# Swapping side chains on a nanobody against a fungal thioesterase domain

The starting design is a nanobody that lays its CDR3 loop along a strand of its target, a thioesterase domain-containing protein from Pleosporales. Every structure and change in binding described here comes from a prediction model's assessment of the variant, and none is measured.

Target: MSGSLHGGAVALLFDICTSTAINAVNREGFWDTGHVSRNLNCTYMRPAPEGAKVFVESWVVHLGKRMGLTAGVMKLDSLDGKVCYSCEHGKASVGSSSL

Starting nanobody: QVQLVESGGGLAKPGGSLRLSCVATGTIDEIARMGWYRQAPGKDRELVAEINSRGTTTYADSVKGRFTISRDDAKNAVYLQMSDLKSEDTAVYYCNIFISYRRGPRVRFALYWGQGTRVTVSS

The two are predicted to dock like this:
């Protein structure tokens, strides 16, 4: 399947994007000292050609004390474009004093 | 919209050096990640090097110790210094940038690719 966005690249982009969504809503003492992935589930919808312009939207579904869930969608060519992948990303907070 | 212009490719001899440049222009809020990929004839595009907004770098094993990625945020540019070039480094090199911006309750990102610059390493 030459010319398609590699699956590892999709997972990396979603990891970055959904993790950034947590940083957009965190605060002092709440998810502000790091977080790790527990699972990342990507759903294929349609091909994303290699080199294609893609847009990703990500958001927090829920943040508890230590466990959270984020989501994202990947769209072709514009923020109103066709969805090529979606994801759900389970996260765990690392906490600044827990080490 | 964002445009990427790669430059610096060309012909080199084994053991030689080249410096690739990629400059992004357009509406750019924050570049979360910049990188270089390459595609040799008949092969899939592969990661060569990437650098995030904190300056943390990642390199493919095949180029580690020979290539150095750097970024210049004032120019929205990423560079790849290639040293000790080998014939297996022959490929079209593509830059990409991953721009983050926030417009409302969701975090939004755009991934852009350059058109590529050819590197040829031969005697």
């Amino acid at each position: 399947m030459s010319g398609s966005l590699h699956g590892g690249a999709v997972a990396l982009l979603f990891d970055i994007c959904t993790s950034t969504a947590i940083n957009a809503v965190n605060r002092e003492g709440f998810w502000d000292t790091g977080h790790v992935s527990r699972n990342l589930n990507c759903t294929y919808m349609r091909p994303a050609p290699e080199g294609a312009k893609v847009f990703v939207e990500s958001w927090v579904v829920h943040l508890g004390k230590r466990m959270g869930l984020t989501a994202g969608v990947m769209k072709l060519d514009s923020l109103d474009g066709k969805v090529c992948y979606s994801c759900e990303h389970g996260k765990a907070s690392v906490g600044s004093s827990s080490l | 919209q964002v445009q990427l212009v790669e430059s610096g490719g060309g012909l080199a001899k084994p053991g030689g050096s080249l410096r690739l440049s990629c400059v992004a222009t357009g509406t750019i809020d924050e570049i979360a990640r910049m990188g270089w990929y390459r595609q040799a004839p008949g092969k899939d595009r592969e990661l060569v090097a990437e650098i995030n907004s904190r300056g943390t770098t990642t390199y493919a094993d095949s180029v580690k110790g020979r290539f150095t990625i750097s970024r210049d945020d004032a120019k929205n540019a990423v560079y790849l210094q290639m040293s000790d070039l080998k014939s297996e480094d022959t490929a079209v090199y593509y830059c990409n940038i991953f721009i983050s911006y926030r417009r409302g309750p969701r975090v939004r990102f755009a991934l852009y690719w350059g058109q590529g610059t050819r590197v040829t390493v031969s005697s």

Numbering runs sequentially along each chain, not by an antibody scheme. The binder's Val107, Phe109 and Leu111 make backbone hydrogen bonds with the target strand at Ser58, Val56 and Val54. Its Phe98, Val107 and Phe109, with Arg33 from CDR1, lean on a target helix carrying Leu13, Ile16, Cys17, Thr20 and Ala21. Its Arg106 and Arg108 form salt bridges with the target's Glu57.

Each variant is built from, and compared with, the reference: the best design so far, initially this one.

## 1. Position 98

The first swap is lysine in place of Phe98, whose ring rests on the target's Leu13, Ile16 and Cys17. Predicted binding goes down. The variant has no reliable pose, plausibly because this greasy patch offers nothing to compensate a buried charge.

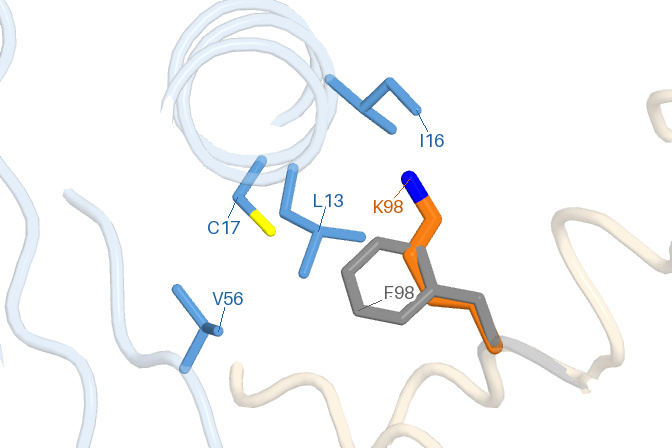
Lysine in place of Phe98, laid onto the earlier pose by Leu13, Ile16, Cys17 and Val56, with the old side chain gray, the new one orange and target residues blue. The close-ups each come from a single predicted structure, whose polar contacts are dashed; the description keeps to bonds found in a majority of the models.

## 2. Positions 101 and 111

Asparagine goes in place of Tyr101, which touches the target's Leu79, and arginine in place of Leu111, which lies against its Val54. The variant looks like a worse binder than the reference in the model. It cannot be placed with confidence. Both swaps bring polar groups to hydrophobic partners, so either could be responsible.

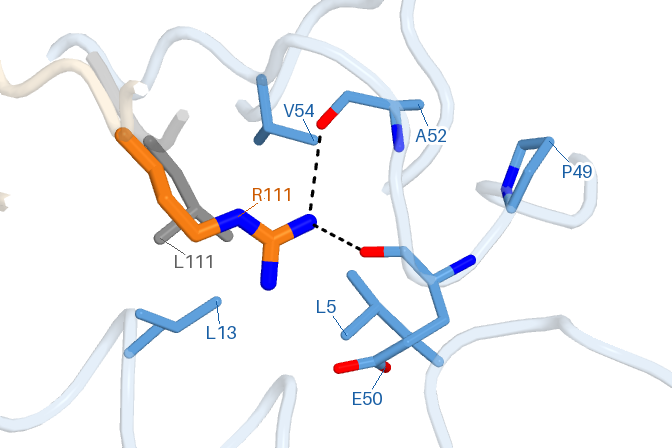
Arginine in place of Leu111, near the target's Leu13, Ala52 and Val54.

## 3. Positions 98 and 102

Here histidine stands in place of Phe98, on the target helix, and aspartate in place of Arg102, which touches the target's Ala24. With these swaps, the reference is expected to be matched. The binder adopts a different pose: His98 meets Cys17 and hydrogen-bonds to Thr20, while Asp102 finds no lasting partner. The polar contact may offset lost hydrophobic packing.

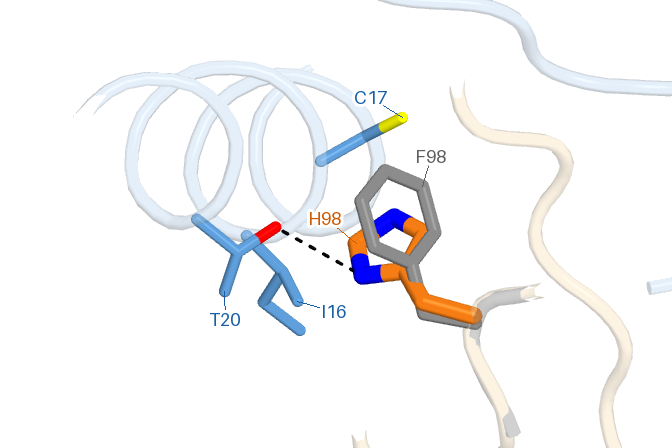
Histidine in place of Phe98 by the target's Ile16, Cys17 and Thr20, with the old binder laid onto the new pose.

## 4. Positions 98 and 107

Lysine in place of Phe98, on the helix, now comes with lysine in place of Val107, which touches the target's Ala21 and pairs with Ser58. Computed binding falls, and no dependable pose emerges. Lys98 did this alone, so we learn little about position 107.

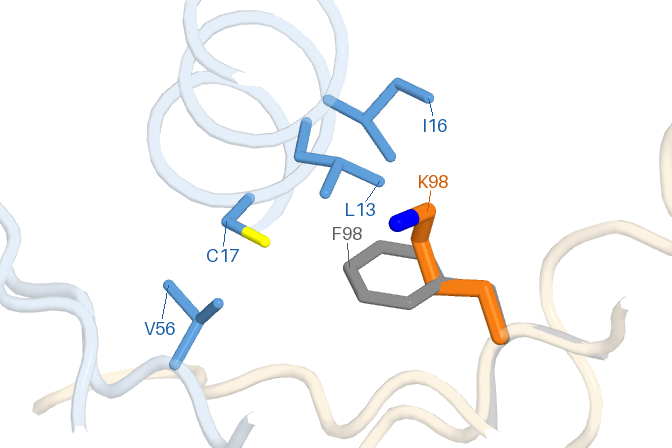
Lysine in place of Phe98, laid onto the earlier pose beside the target's Leu13, Ile16, Cys17 and Val56.

## 5. Positions 109 and 111

This variant has glutamate in place of Phe109, which contacts the target's Cys17, Thr20 and Val56, and proline in place of Leu111, the partner of Val54. It is modelled as neither a better nor a worse binder than the reference.

The pose shifts. Glu109 keeps only the backbone bond to Val56, and Pro111, which has no amide hydrogen to donate, loses the bond to Val54 but nestles against it and Leu13. New contacts, from the binder's Tyr37 to Leu12 and Tyr101 to Phe55, may compensate.

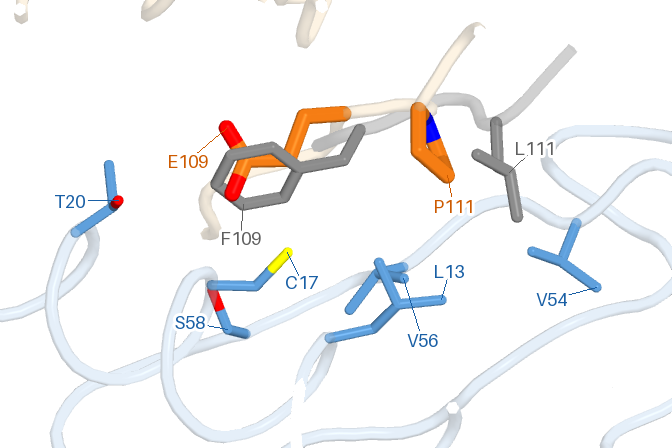
Glutamate in place of Phe109 and proline in place of Leu111, with the target's Leu13, Cys17, Thr20, Val54 and Val56.

## 6. Position 111

Next comes tryptophan in place of Leu111, which both touches the target's Val54 and bonds to its backbone. The reference is predicted to remain the better binder, and the variant's pose is uncertain. Tryptophan is also hydrophobic, so bulk is the likelier problem.

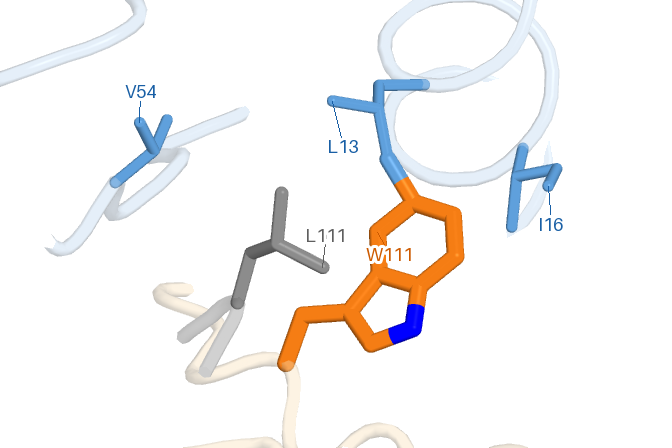
Tryptophan in place of Leu111, beside the target's Leu13, Ile16 and Val54.

## 7. Position 108

The swap is leucine in place of Arg108, which lies on the target's Leu79 and forms a salt bridge with Glu57. Predicted binding stays put. Leu108 gives up the bridge but touches Phe55 as well as Glu57 and Leu79, suggesting that packing can substitute for charge here.

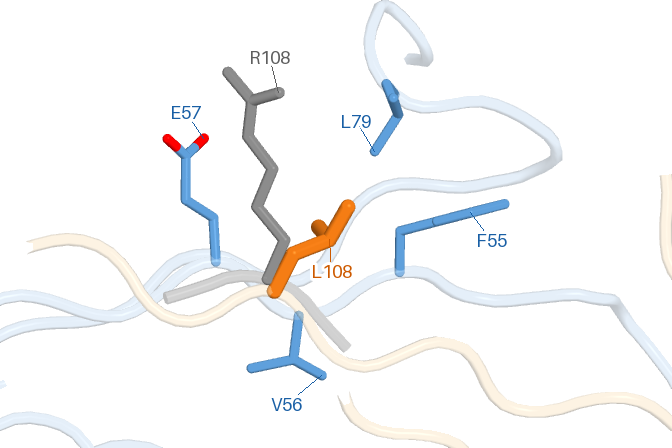
Leucine in place of Arg108, with the target's Phe55, Val56, Glu57 and Leu79.

## 8. Positions 107 and 109

Tyrosine goes in place of Val107, beside the target's Ala21, and arginine in place of Phe109, between its helix and Val56. The variant looks weaker than the reference in the prediction, with no settled pose. Both side chains are longer than those they replace, and either might crowd the space between helix and strand.

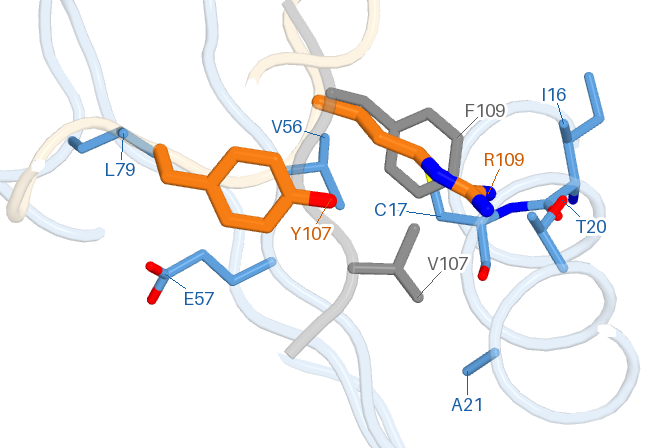
Tyrosine in place of Val107 and arginine in place of Phe109, laid onto the earlier pose near the target's Cys17, Thr20, Ala21 and Val56.

## 9. Positions 98 and 101

Now glutamate stands in place of Phe98, on the target's Leu13, Ile16 and Cys17, and isoleucine in place of Tyr101, next to its Leu79. The reference is expected to stay ahead. No trustworthy pose results. As with lysine, charge at 98 is a reasonable suspect, though Ile101 may contribute.

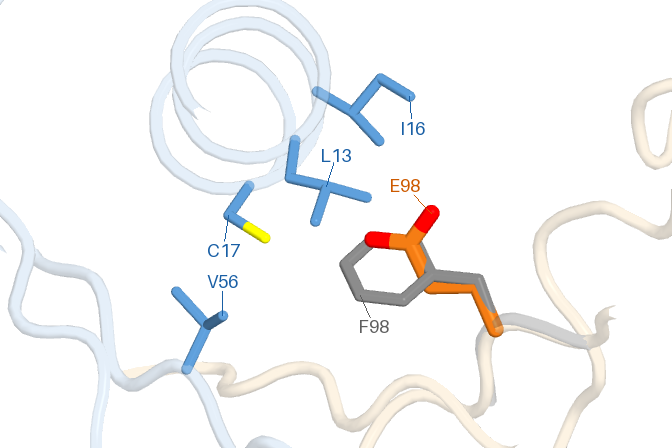
Glutamate in place of Phe98, laid onto the earlier pose by the target's Leu13, Ile16, Cys17 and Val56.

## 10. Positions 107 and 108

This variant carries histidine in place of Val107, which touches the target's Ala21, and phenylalanine in place of Arg108, a partner of Glu57 and Leu79. Modelled binding drops, and the binder's position becomes unclear. Since leucine showed that the charge at 108 is dispensable, ring bulk at either site seems a more likely cause.

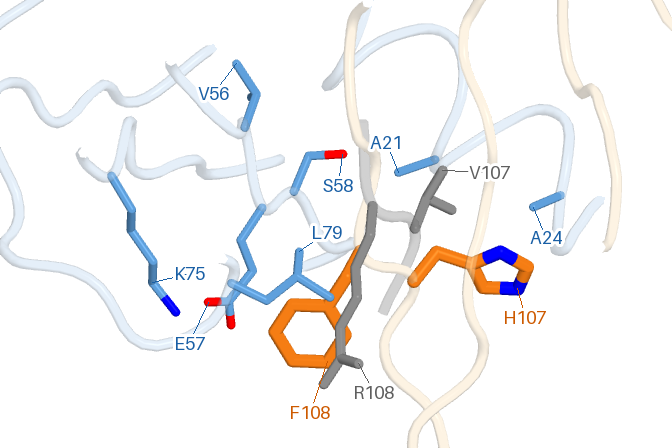
Histidine in place of Val107 and phenylalanine in place of Arg108, near the target's Ala21, Glu57, Ser58 and Leu79.

## 11. Positions 106 and 108

Tryptophan in place of Arg106, which rests on the target's Trp59, joins glutamine in place of Arg108. Both arginines form salt bridges with Glu57. The model sees a poorer binder than the reference and cannot seat it convincingly. Losing both bridges may cost more than losing one, although the tryptophan could also fit badly.

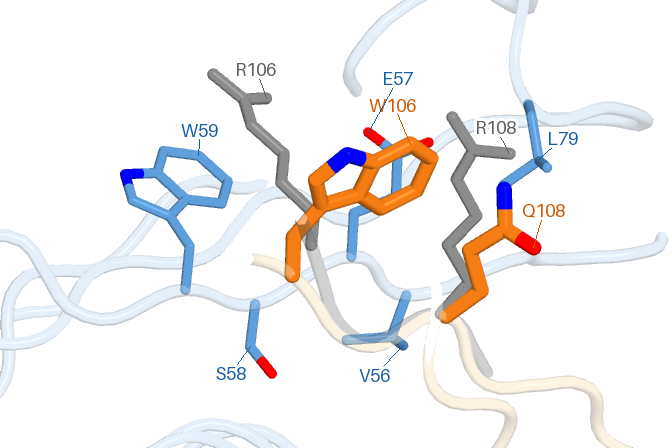
Tryptophan in place of Arg106 and glutamine in place of Arg108, with the target's Glu57, Trp59 and Leu79.

## 12. Position 110

Here leucine goes in place of Ala110, which touches the target's Phe55. The variant is expected to match the reference. Leu110 still meets Phe55, but the pose shifts, parting the binder's Leu111 from Val54 and Tyr112 from Lys53. Any benefit from the larger side chain may be cancelled by those losses.

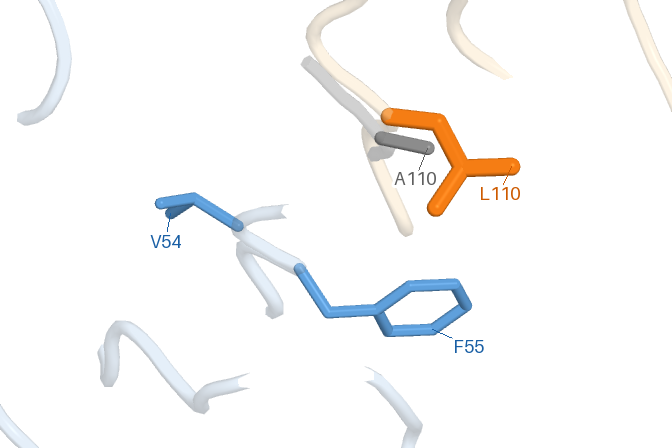
Leucine in place of Ala110, beside the target's Val54 and Phe55.

## 13. Positions 109 and 111

The swaps are arginine in place of Phe109, which contacts the target's Cys17, Thr20 and Val56, and tyrosine in place of Leu111, on Val54. Predicted binding declines, leaving no credible pose. Tyr111 may be too bulky, as tryptophan seemed to be, but its effect cannot be separated from the arginine's.

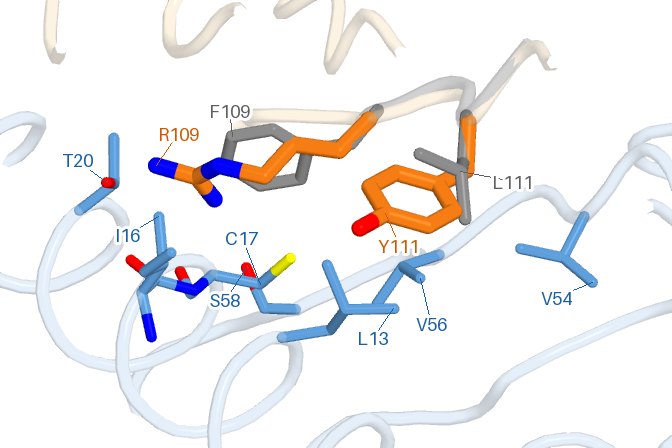
Arginine in place of Phe109 and tyrosine in place of Leu111, laid onto the earlier pose near the target's Leu13, Cys17, Val54 and Val56.

## 14. Position 109

This variant has histidine in place of Phe109, the ring against the target's Cys17, Thr20 and Val56. It looks like a far better binder in the model and becomes the reference.

His109 keeps Cys17, Thr20 and the backbone bond to Val56, but no longer packs against that valine. Elsewhere, the binder's Arg33 reaches Leu12, Tyr101 meets Phe55, and Arg102 leaves Ala24. A smaller, more polar ring may sit more comfortably beside Thr20, though the contacts do not explain so large a gain.

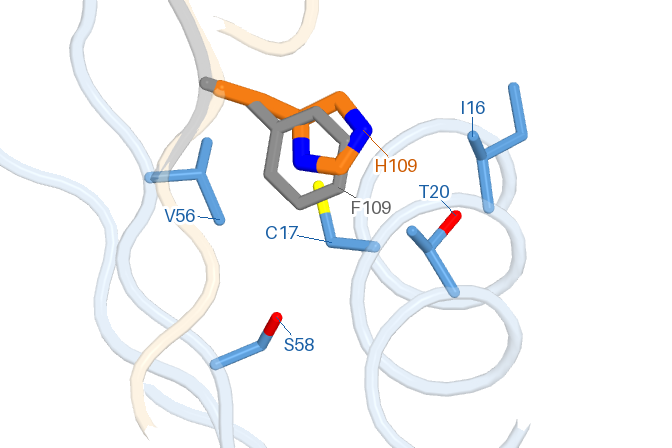
Histidine in place of Phe109, among the target's Ile16, Cys17, Thr20 and Val56.

## 15. Positions 98 and 101

With His109 carried forward, isoleucine goes in place of Phe98, now touching the target's Leu13, Ile16 and Val56, and tryptophan in place of Tyr101, now on Phe55. The reference is predicted to bind better.

Trp101 keeps Phe55, but Ile98 reaches only Ile16. The binder's Arg33 loses Leu12, while its Gln39 gains a hydrogen bond to Glu50. Isoleucine probably underfills the space the ring occupied, though neither swap is tested alone.

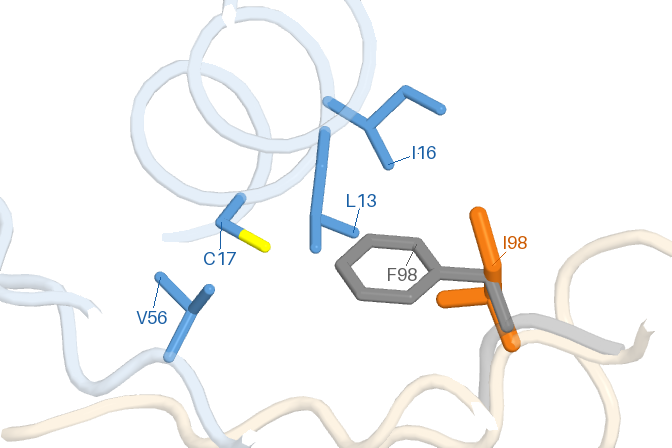
Isoleucine in place of Phe98, with the target's Leu13, Ile16, Cys17 and Val56.

## 16. Positions 100 and 101

Leucine stands in place of both Ser100, which has no consistent target contact, and Tyr101, on the target's Phe55. Computed binding goes up, and this variant becomes the reference.

Leu100 only grazes Thr20, and Leu101 keeps Phe55. The binder's Trp113 gains a hydrogen bond to the backbone of Ala52, while Arg106 loses its bridge to Glu57. The loop may be settling more favorably, but neither leucine can be credited individually.

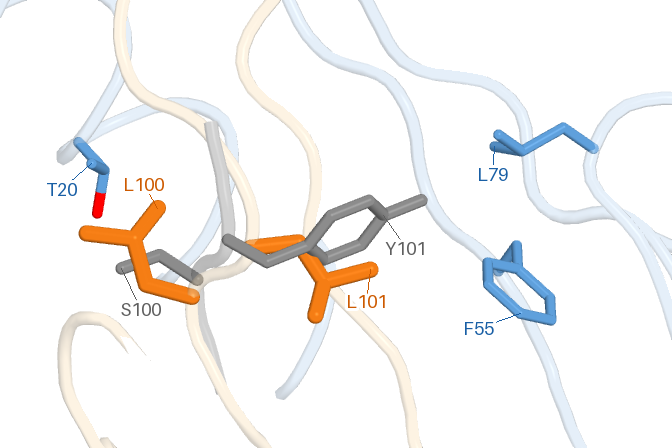
Leucines in place of Ser100 and Tyr101, with the target's Thr20, Phe55 and Leu79.

## 17. Positions 106 and 109

Isoleucine goes in place of both Arg106, on the target's Trp59, and His109, against its Cys17 and Thr20. The prediction is for a far worse binder than the reference.

Ile106 leaves Trp59 and merely brushes Glu57 and Ser58. Ile109 keeps Cys17 and the backbone bond but loses Thr20. The binder's Arg33–Leu12, Phe98–Val56 and Trp113–Ala52 contacts also vanish, suggesting that one or both branched side chains unsettle the wider interface.

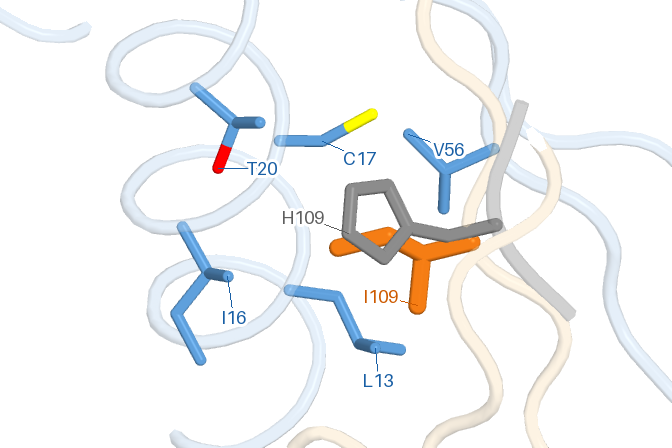
Isoleucine in place of His109, near the target's Ile16, Cys17, Thr20 and Val56.

## 18. Positions 109 and 112

Here leucine stands in place of His109, on the target's Cys17 and Thr20, and aspartate in place of Tyr112, on its Lys53. The reference is expected to keep its lead.

Asp112 forms a salt bridge with Lys53, and the binder's Val107 gains Cys17. Leu109 touches Ile16 and Cys17 and keeps its backbone bond, but as in the isoleucine variant, Thr20 is lost and Phe98 leaves Val56. That repetition points toward position 109 without proving it.

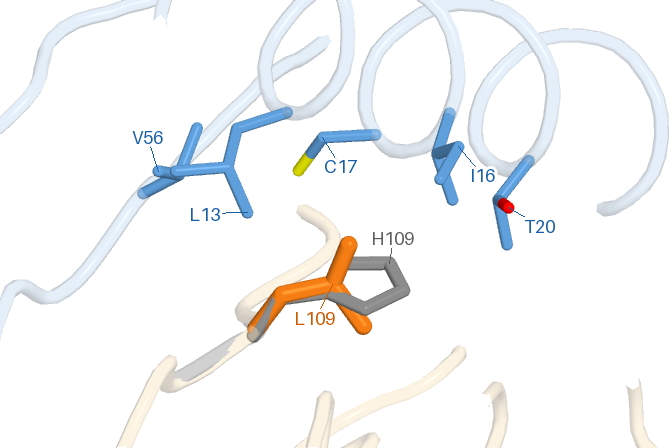
Leucine in place of His109, near the target's Ile16, Cys17, Thr20 and Val56.

## 19. Positions 33 and 110

The swaps are leucine in place of Arg33, which touches the target's Leu12, and valine in place of Ala110, on its Phe55. Predicted binding rises, making this the reference.

Leu33 covers both Leu12 and Ile16, and Val110 adds Lys53 to Phe55. The binder's Arg102 gains a salt bridge with Glu57, Val107 reaches Cys17, and Arg108 meets Phe55. Both swaps plausibly improve the nonpolar fit, though their shares are unknown.

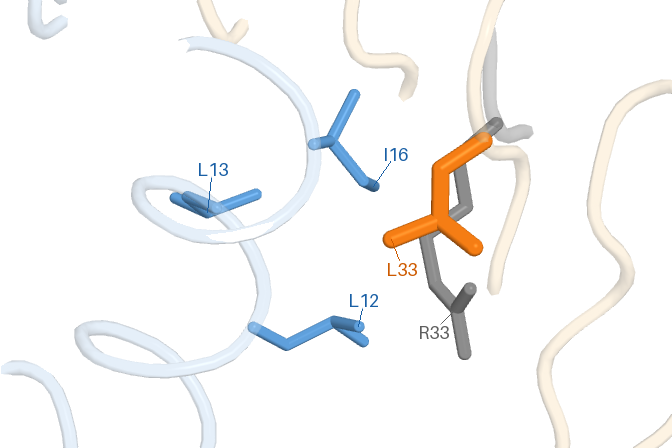
Leucine in place of Arg33, beside the target's Leu12, Leu13 and Ile16.

## What this target wants

The best design overall comes from variant 19 and carries Leu33, Leu100, Leu101, His109 and Val110. It is predicted to bind far better than the start, with a confidently modelled interface.

Final nanobody: QVQLVESGGGLAKPGGSLRLSCVATGTIDEIALMGWYRQAPGKDRELVAEINSRGTTTYADSVKGRFTISRDDAKNAVYLQMSDLKSEDTAVYYCNIFILLRRGPRVRHVLYWGQGTRVTVSS

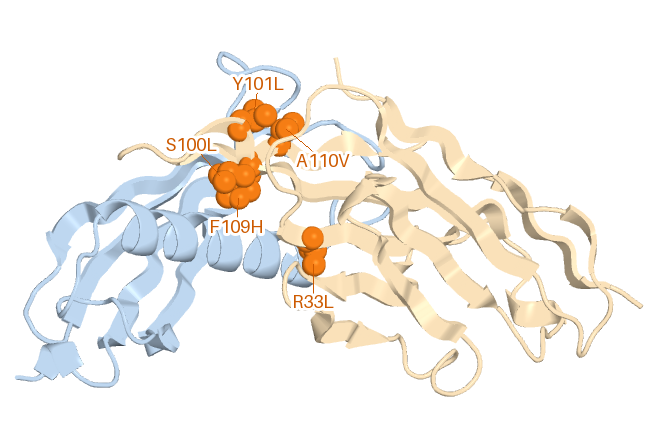
The whole final complex, with the target pale blue, the binder pale orange and side chains that differ from the start as orange spheres.

The predictions favor a CDR3 that pairs with the target strand through the backbone of binder positions 107, 109 and 111. Their side chains do best at modest size: valine at 107, leucine at 111, and histidine against Cys17 and Thr20 at 109, the only single swap with a predicted gain.

On the target's Leu12, Leu13 and Ile16, they favor hydrophobic cover from phenylalanine at 98 and leucine at 33. Around its Phe55, leucine at 101 and valine at 110 fit well, though each arrived with another swap, as did Leu100. The target's Glu57 draws arginines at 102, 106 and 108, but leucine can serve at 108.

The predictions argue against charge at 98 and bulk at 111. On the weaker evidence of paired swaps, they also argue against larger residues at 107, arginine or aliphatic side chains at 109, and removing both Arg106 and Arg108.